# Redesigning a minibinder against an AraC/XylS-type helix-turn-helix protein

The target is an HTH araC/xylS-type domain-containing protein from Balneolaceae.

Target sequence: MSREQVDISHSIDILKSNLSEIARVSEWAGLMGYRCPKKFARKFLRHFSCRPQTYLVYVRIKSISHELRSEKKSNFEIARKYGIPDEIALNKFINYHLNCSPTDLKYMPEKKLEEKVEIFGSKVR

Starting minibinder: QLQDLPEEDRLVVLDHLEDSFFTMVFLKPGRSREQVRAAIEAEAKSPRAREAVLRAVDDFFDGRPPFFLQ

Folding the sequences together gives this model.
């Protein structure tokens, strides 16, 4: 079934509401009704002045960090929710982007966590 | 090569390359260099995109940061 393209201004809300289905820019673009991820990326870039891949990672890191601190789910369950196959892959994802472990994120003071995530977010912009 | 493109075009290509690289490293981990290279060759839509992502993968396995992250 053909899906009409969603206005790009709604893309961030759609991402945040569908984090269990969107782990890649191509999946995000598809849910927005774009057949070509590069066309989606160009439109996103023009509208928000940042690349969708880096913004996607930022939102995922922020959401994963908050879920780790809530202690409602195991690290494995959190990884699986975000399309990451296991705890080892989750560790690699967090280490690659934030230079820390999931345990570090879970137990660091809230102020430090906010600073770390916001520094990453400023790199997106 | 990427430096020769207008900025918007360069950023769009870079975004695509990072998305592909991210998928292979974090969403489908535990694969050998050969397995990752084979998957990219099967999925790549153009020779230019294929070559760039393959180079990034080789840099990664050689312990170098991918060229598009520099």
């Amino acid at each position: 079934m053909s899906r009409e393209q969603v206005d790009i201004s709604h893309s961030i809300d759609i991402l945040k509401s569908n984090l269990s289905e969107i782990a890649r820019v191509s999946e995000w673009a598809g849910l927005m009704g774009y057949r070509c991820p590069k066309k989606f990326a160009r439109k996103f870039l023009r509208h928000f002045s940042c690349r969708p891949q880096t913004y996607l990672v930022y939102v995922r890191i922020k959401s994963i960090s908050h879920e780790l601190r809530s202690e409602k789910k195991s690290n494995f369950e959190i990884a699986r929710k975000y399309g990451i196959p296991d705890e080892i892959a989750l560790n690699k994802f967090i280490n690659y982007h934030l230079n820390c472990s999931p345990t570090d994120l879970k137990y660091m003071p809230e102020k430090k966590l906010e600073e770390k995530v916001e520094i990453f977010g400023s790199k997106v912009r | 090569q990427l430096q020769d493109l207008p900025e918007e075009d360069r950023l769009v290509v870079l975004d695509h390359l990072e998305d592909s690289f991210f998928t292979m490293v974090f969403l489908k981990p535990g694969r050998s260099r050969e397995q990752v290279r084979a998957a990219i060759e099967a999925e790549a839509k153009s020779p230019r995109a294929r070559e760039a992502v393959l180079r990034a993968v080789d840099d990664f396995f050689d312990g170098r940061p991918p060229f598009f992250l520099q």

All structures and changes in binding described here were predicted by computer, and none was checked by experiment.

## 1. D19V/F26Q/P29M

D19V/F26Q/P29M ranked far worse than the starting binder, which remained the reference. In the binder's first helix, D19 had hydrogen-bonded to the backbone of target V25, and F26 had rested against target K92, F93 and Y96. P29, in the following loop, had touched target P85. The mutant could not be placed reliably, but valine cannot make that hydrogen bond and glutamine is a polar substitute for an aromatic ring, so either may have hurt.

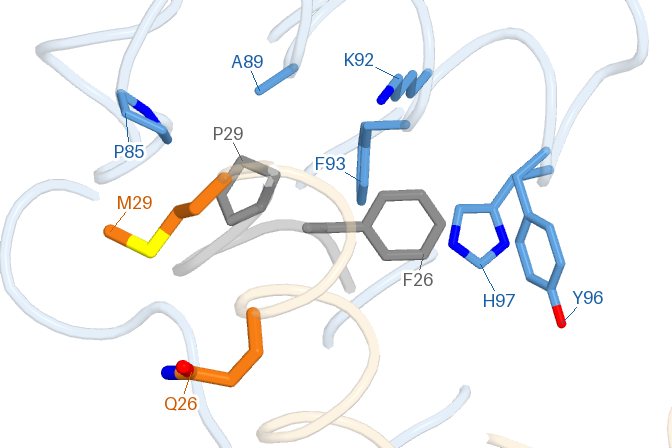
F26Q and P29M overlaid on the earlier pose near target P85, K92, F93 and Y96, with old side chains gray, new ones orange and target residues blue. Dashes in these pictures mark polar contacts in a single prediction; the text counts only contacts that most of the models share.

## 2. L27G/F68L/L69P

L27G/F68L/L69P underperformed the reference in silico. Binder L27 had leaned on target A23 and R24, while in the binder's tail L69 had met target Y96 and F68 had no lasting partner. Glycine can loosen a helix and proline restricts the backbone, but with no dependable model of this complex, the cause stayed open.

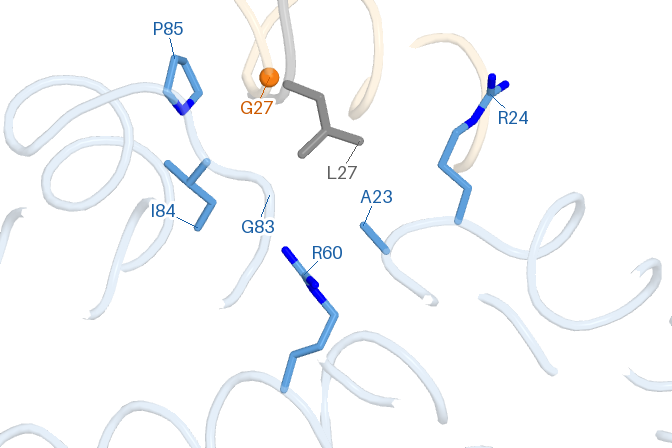
L27G superimposed on the earlier pose, beside target A23 and R24.

## 3. H16P/D19E/L27P

The H16P/D19E/L27P mutant ranked far worse, and its position on the target was uncertain. Binder H16 had contacted target K38, and D19 and L27 had both met target R24. Proline lacks the backbone NH that a helix needs, so placing it at both 16 and 27 plausibly distorted the main binding helix. That obscured any effect of lengthening the acid at 19.

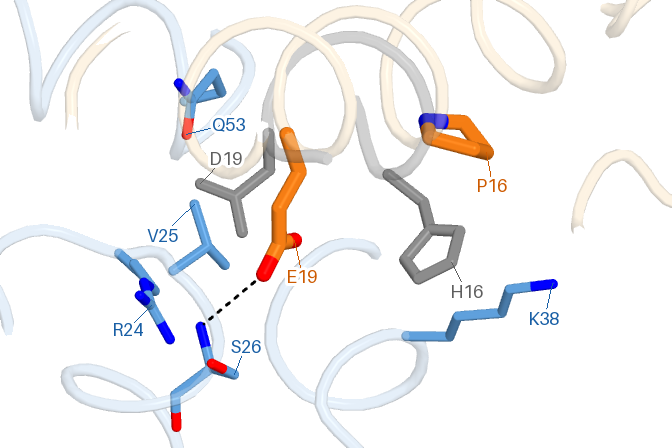
D19E and H16P with target R24, V25, S26 and K38.

## 4. D15Y

D15Y on its own ranked worse. Binder D15 had nestled against target R51, P52 and Q53, accepting a hydrogen bond from the Q53 backbone. No trustworthy pose emerged for the tyrosine. A short carboxylate probably suits a spot that offers a backbone NH beside an arginine better than a bulky, neutral ring does.

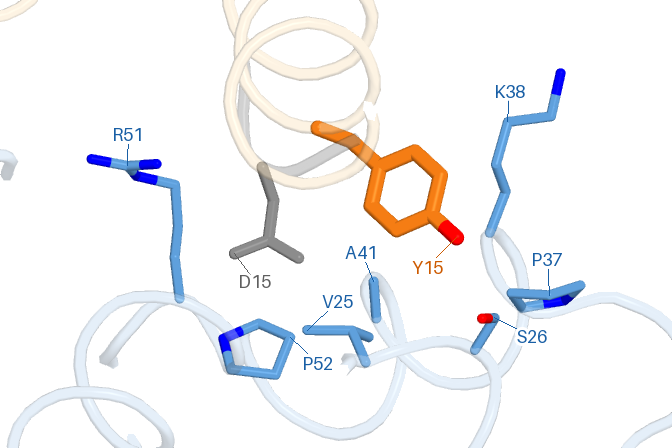
D15Y near target K38, A41, R51 and P52.

## 5. L11K

With L11K, the binder underperformed by a wide margin in silico and lost its well-defined placement. Its leucine had lain against target L45 and R51. Lysine likely gave up hydrophobic contact with the former while bringing a positive charge close to the latter.

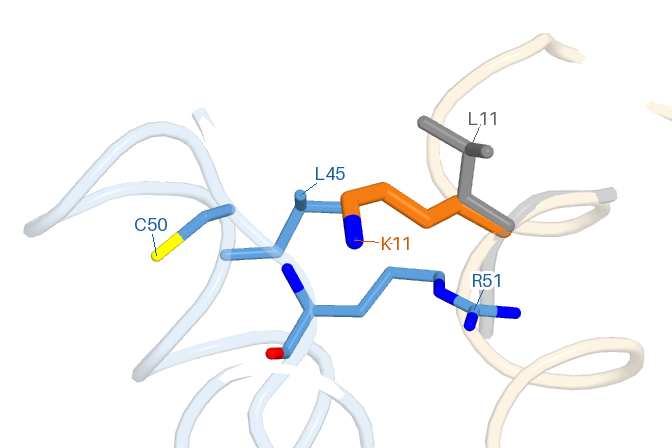
L11K overlaid on the earlier pose, with target L45, C50 and R51.

## 6. E8V/D9E/D19S

E8V/D9E/D19S ranked far below the reference. Binder E8 had formed salt bridges with target R42 and R46, D9 had paired with R42, and D19 had hydrogen-bonded to the target's V25 backbone. The new contacts could not be established. Stripping negative charge from positions 8 and 19, both facing arginines, is a plausible explanation, although no substitution was isolated.

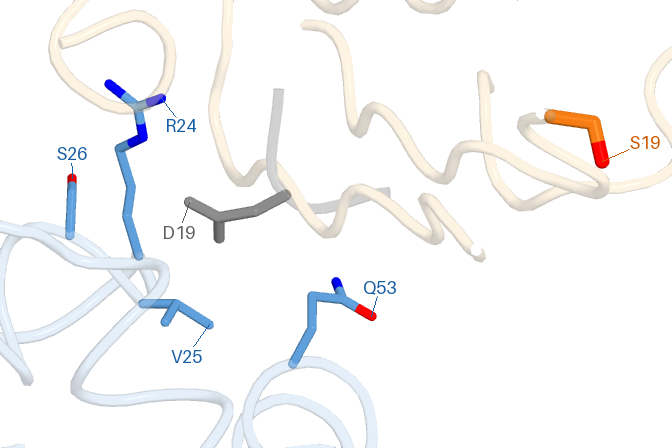
D19S set onto the earlier pose, among target R24, V25, S26 and Q53.

## 7. V12Y

V12Y ranked worse than the reference. The binder's compact valine had fitted against target K38 and R42, whose long side chains offer nonpolar surface below their charged tips. Tyrosine may simply be too large there, though the modelled complex was too uncertain to show a clash.

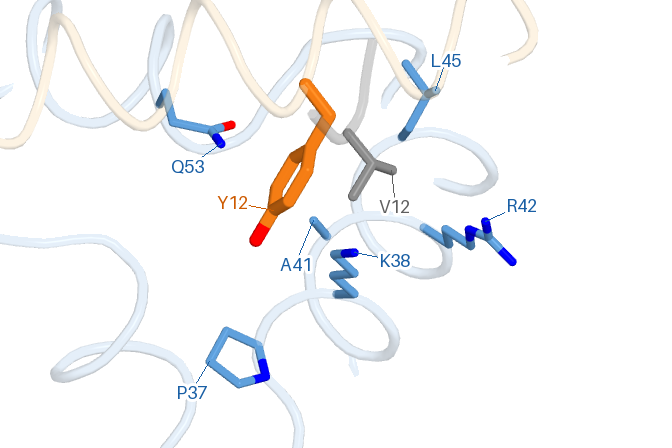
V12Y beside target K38, A41, R42 and L45.

## 8. V12L/E18Q/K45F

V12L/E18Q/K45F underperformed heavily in silico, with no reliable binding arrangement. Leucine added bulk where binder V12 had met target K38 and R42, and glutamine removed the charge behind E18's salt bridge to target R51. Binder K45, in a loop, had no regular contact with the target. The interface changes are the more obvious suspects, but their shares are unknown.

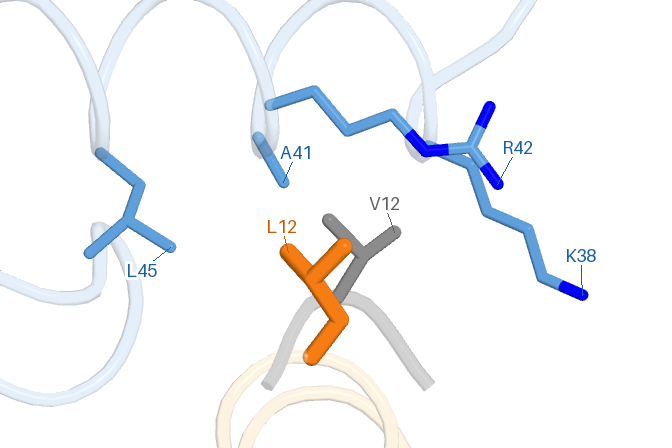
V12L with target K38, A41, R42 and L45.

## 9. H16N/L27S/A39E

H16N/L27S/A39E ranked about level with the reference and was not kept. Binder N16 contacted target K38 as histidine had. S27 only grazed target R24, where leucine had covered both A23 and R24, and position 39 in the binder's second helix stayed out of the interface. Binder D15 also gained a salt bridge to target R51. Neither H16 nor L27 appeared essential, though gains and losses may have cancelled.

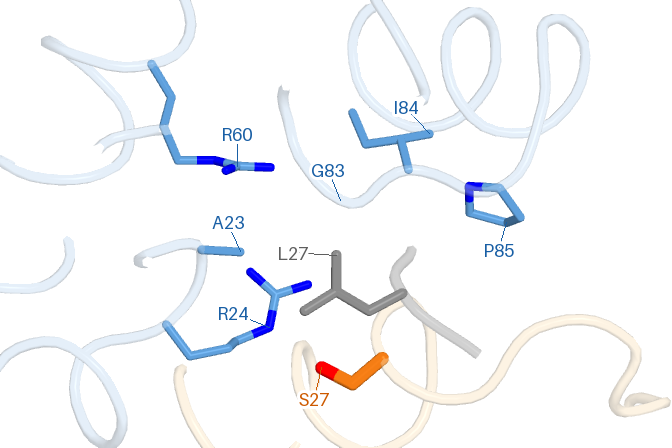
L27S next to target A23 and R24.

## 10. F26A

F26A alone ranked far worse. The binder's phenylalanine had engaged target K92, F93 and Y96, a patch of aromatic rings and lysine methylenes well suited to a large hydrophobic group. Alanine is too short to fill the same space, and the mutant found no convincing pose, suggesting that this ring is an anchor.

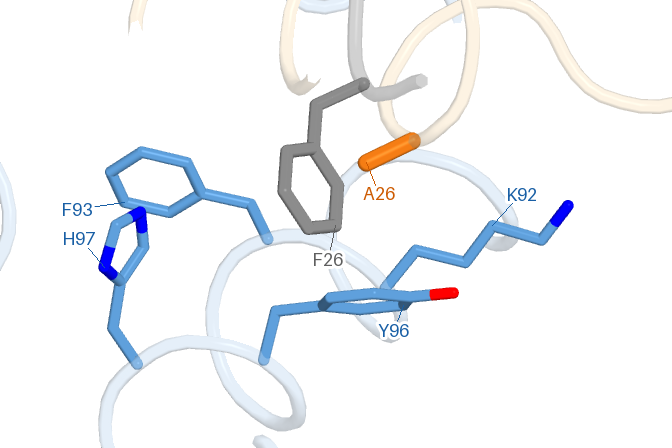
F26A facing target K92, F93, Y96 and H97.

## 11. E8K

The charge reversal E8K ranked far worse as well. Binder E8 had made salt bridges to target R42 and R46. Although the lysine could not be located with confidence, it would be expected to turn that attraction into repulsion.

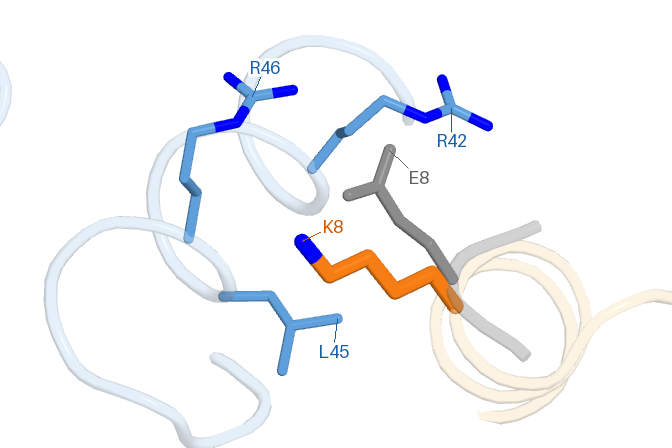
E8K with target R42, L45 and R46.

## 12. V12A/F21L/F26W

V12A/F21L/F26W greatly underperformed the reference in silico. It shrank the binder side chain facing target K38 and R42, replaced F21, which had only brushed target Y96, and enlarged the ring facing target K92, F93 and Y96. Lost contact at 12 or crowding at 26 could each have contributed, but the pose was too doubtful to tell.

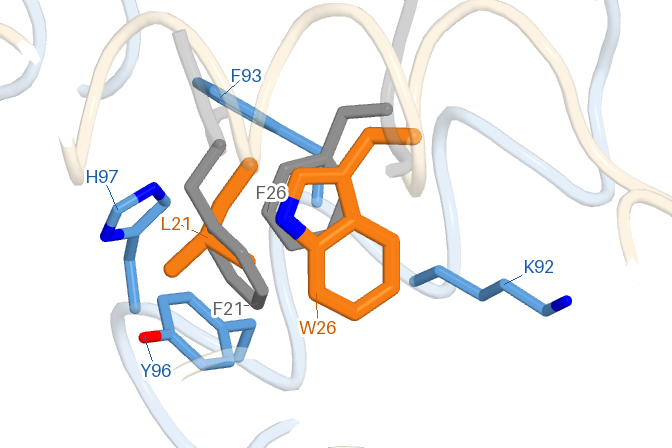
F26W and F21L near target K92, F93, Y96 and H97.

## 13. V12D/F26W/L69W

V12D/F26W/L69W ranked worse and gave no dependable complex. Aspartate at binder position 12 might seem a match for target K38 and R42, but valine's role there had been nonpolar contact. Tryptophans also replaced binder F26 and L69, both neighbours of target Y96. The extra charge and bulk did not pay off together, which says little about each separately.

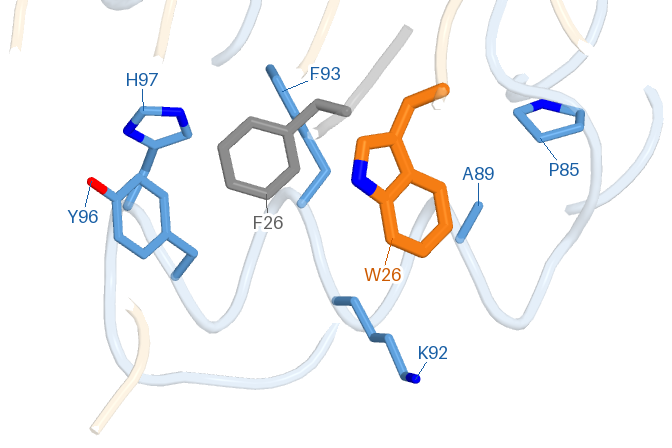
F26W among target A89, K92, F93 and Y96.

## 14. D15E/F26G/P29D

D15E/F26G/P29D ranked below the reference, again without a settled pose. Glycine removed the binder's ring from the patch around target F93, which could be explanation enough given F26A. Glutamate lengthened the side chain that had hydrogen-bonded to the target's Q53 backbone, and aspartate replaced the proline beside target P85, with unknown individual effects.

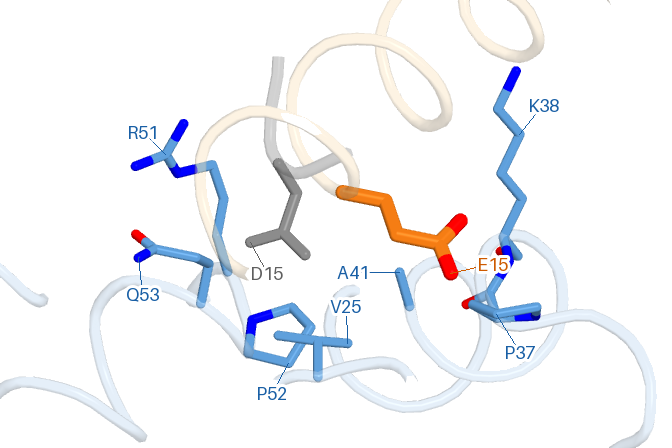
D15E overlaid on the earlier pose, by target R51, P52 and Q53.

## 15. L14I/P29F/P66A

L14I/P29F/P66A outperformed the starting binder in silico and became the reference. Binder I14 touched target R51 more lightly than leucine had, F29 lost proline's contact with target P85, and A66 in the tail just reached target Y96, where proline had no steady partner. Binder D15 gained a salt bridge to R51, but that had also appeared in mutant 9 without a net benefit. The contacts do not clearly explain the improvement.

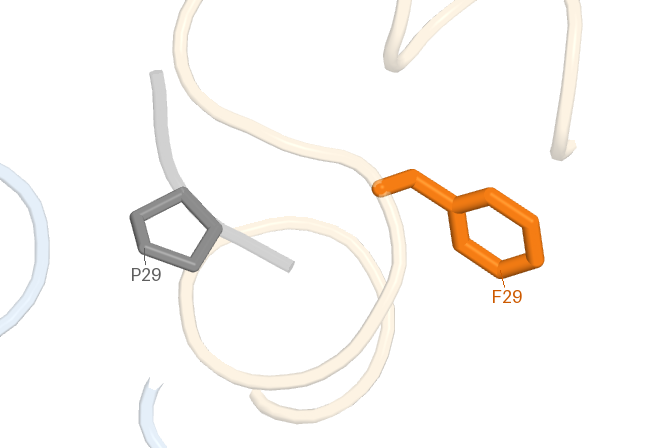
P29F with the old binder laid onto the new pose, and no target residue near enough to draw.

## 16. H16F/F22H/T23D

Added to the new reference, H16F/F22H/T23D ranked far better and was carried forward. Binder F16 kept the contact with target K38. F22 had lain against target Q53, V57, Y96 and H97, whereas H22 met target F93 and hydrogen-bonded to the backbone of target A23. D23 replaced threonine's hydrogen bond to target R24 with a salt bridge.

Elsewhere, binder V12 reached target A41, D19 added a hydrogen bond to the target's S26 backbone, and P65 met target N99. A better polar match around A23 and R24 may have seated the whole helix more snugly, but the credit belongs to the substitutions jointly.

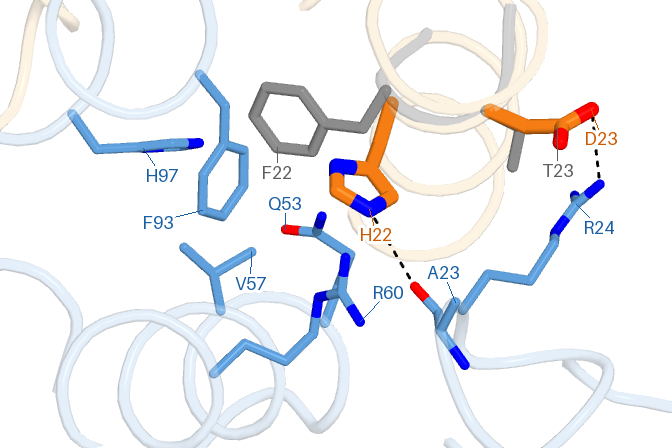
F22H and T23D with target A23, R24, Q53, V57 and F93.

## 17. F29G

F29G ranked better still and became the reference. In the preceding model, binder F29 had come to rest against target P85, while glycine made no lasting target contact. A lost contact does not explain a gain. Perhaps glycine let the loop after the first helix relax, or the exposed ring had been a liability.

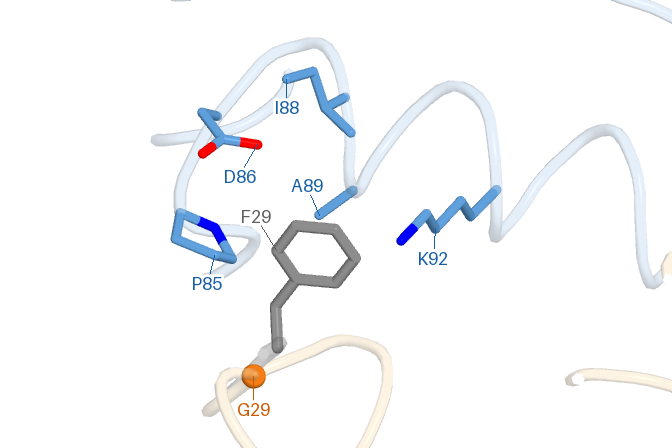
F29G near target P85, D86, A89 and K92.

## 18. A66K

A66K left the ranking essentially unchanged and was not adopted. Like alanine, binder K66 lay against target Y96 and shared a backbone-to-backbone hydrogen bond with it. The lysine also brought its charge near target R51, at no evident net cost. This contact probably depends more on the main chain than on the side chain.

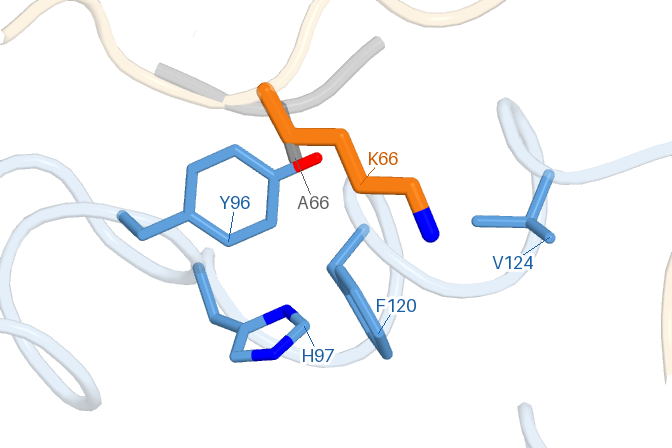
A66K with target Y96, H97, F120 and V124.

## The resulting binder

The best design was mutant 17, which carried L14I/H16F/F22H/T23D/P29G/P66A. It ranked far better than the start, with a confidently predicted interface.

Final sequence: QLQDLPEEDRLVVIDFLEDSFHDMVFLKGGRSREQVRAAIEAEAKSPRAREAVLRAVDDFFDGRPAFFLQ

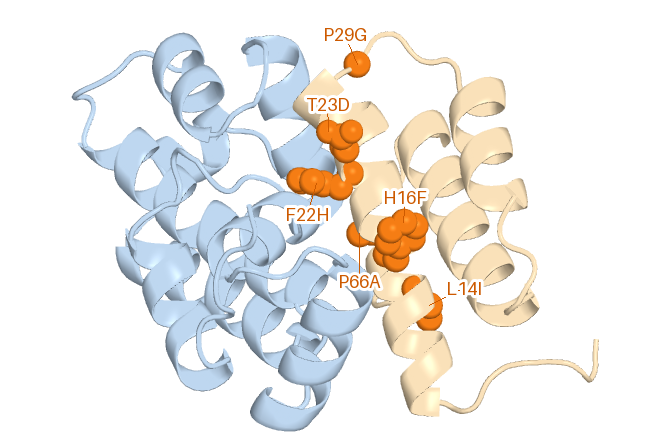
The final complex, with the target pale blue, the binder pale orange and side chains that differ from the start shown as orange spheres.

## What this target wants

The predictions favor a long helix that presents acids to the target's arginines. Binder E8 and D9 pair with target R42, E8 also with R46, D15 and E18 with R51, and D19 and D23 with R24. The short aspartates at 15 and 19 also hydrogen-bond to the target's backbone. Single substitutions support E8 and D15 most directly.

Among these charges, the models prefer well-sized hydrophobic side chains on the binder: leucine at 11 against target L45, a compact valine at 12 against K38, A41 and R42, and phenylalanine at 26 against K92, F93 and Y96. Binder F16, H22 and D23 were favored as a set. Glycine outranked phenylalanine at 29, and either alanine or lysine at 66 kept the backbone hydrogen bond to target Y96.

The changes to avoid, for predicted binding, are a positive charge at binder position 8 or 11, a bulky ring at 12 or 15, a small side chain at 26 and, probably, proline within the binding helix.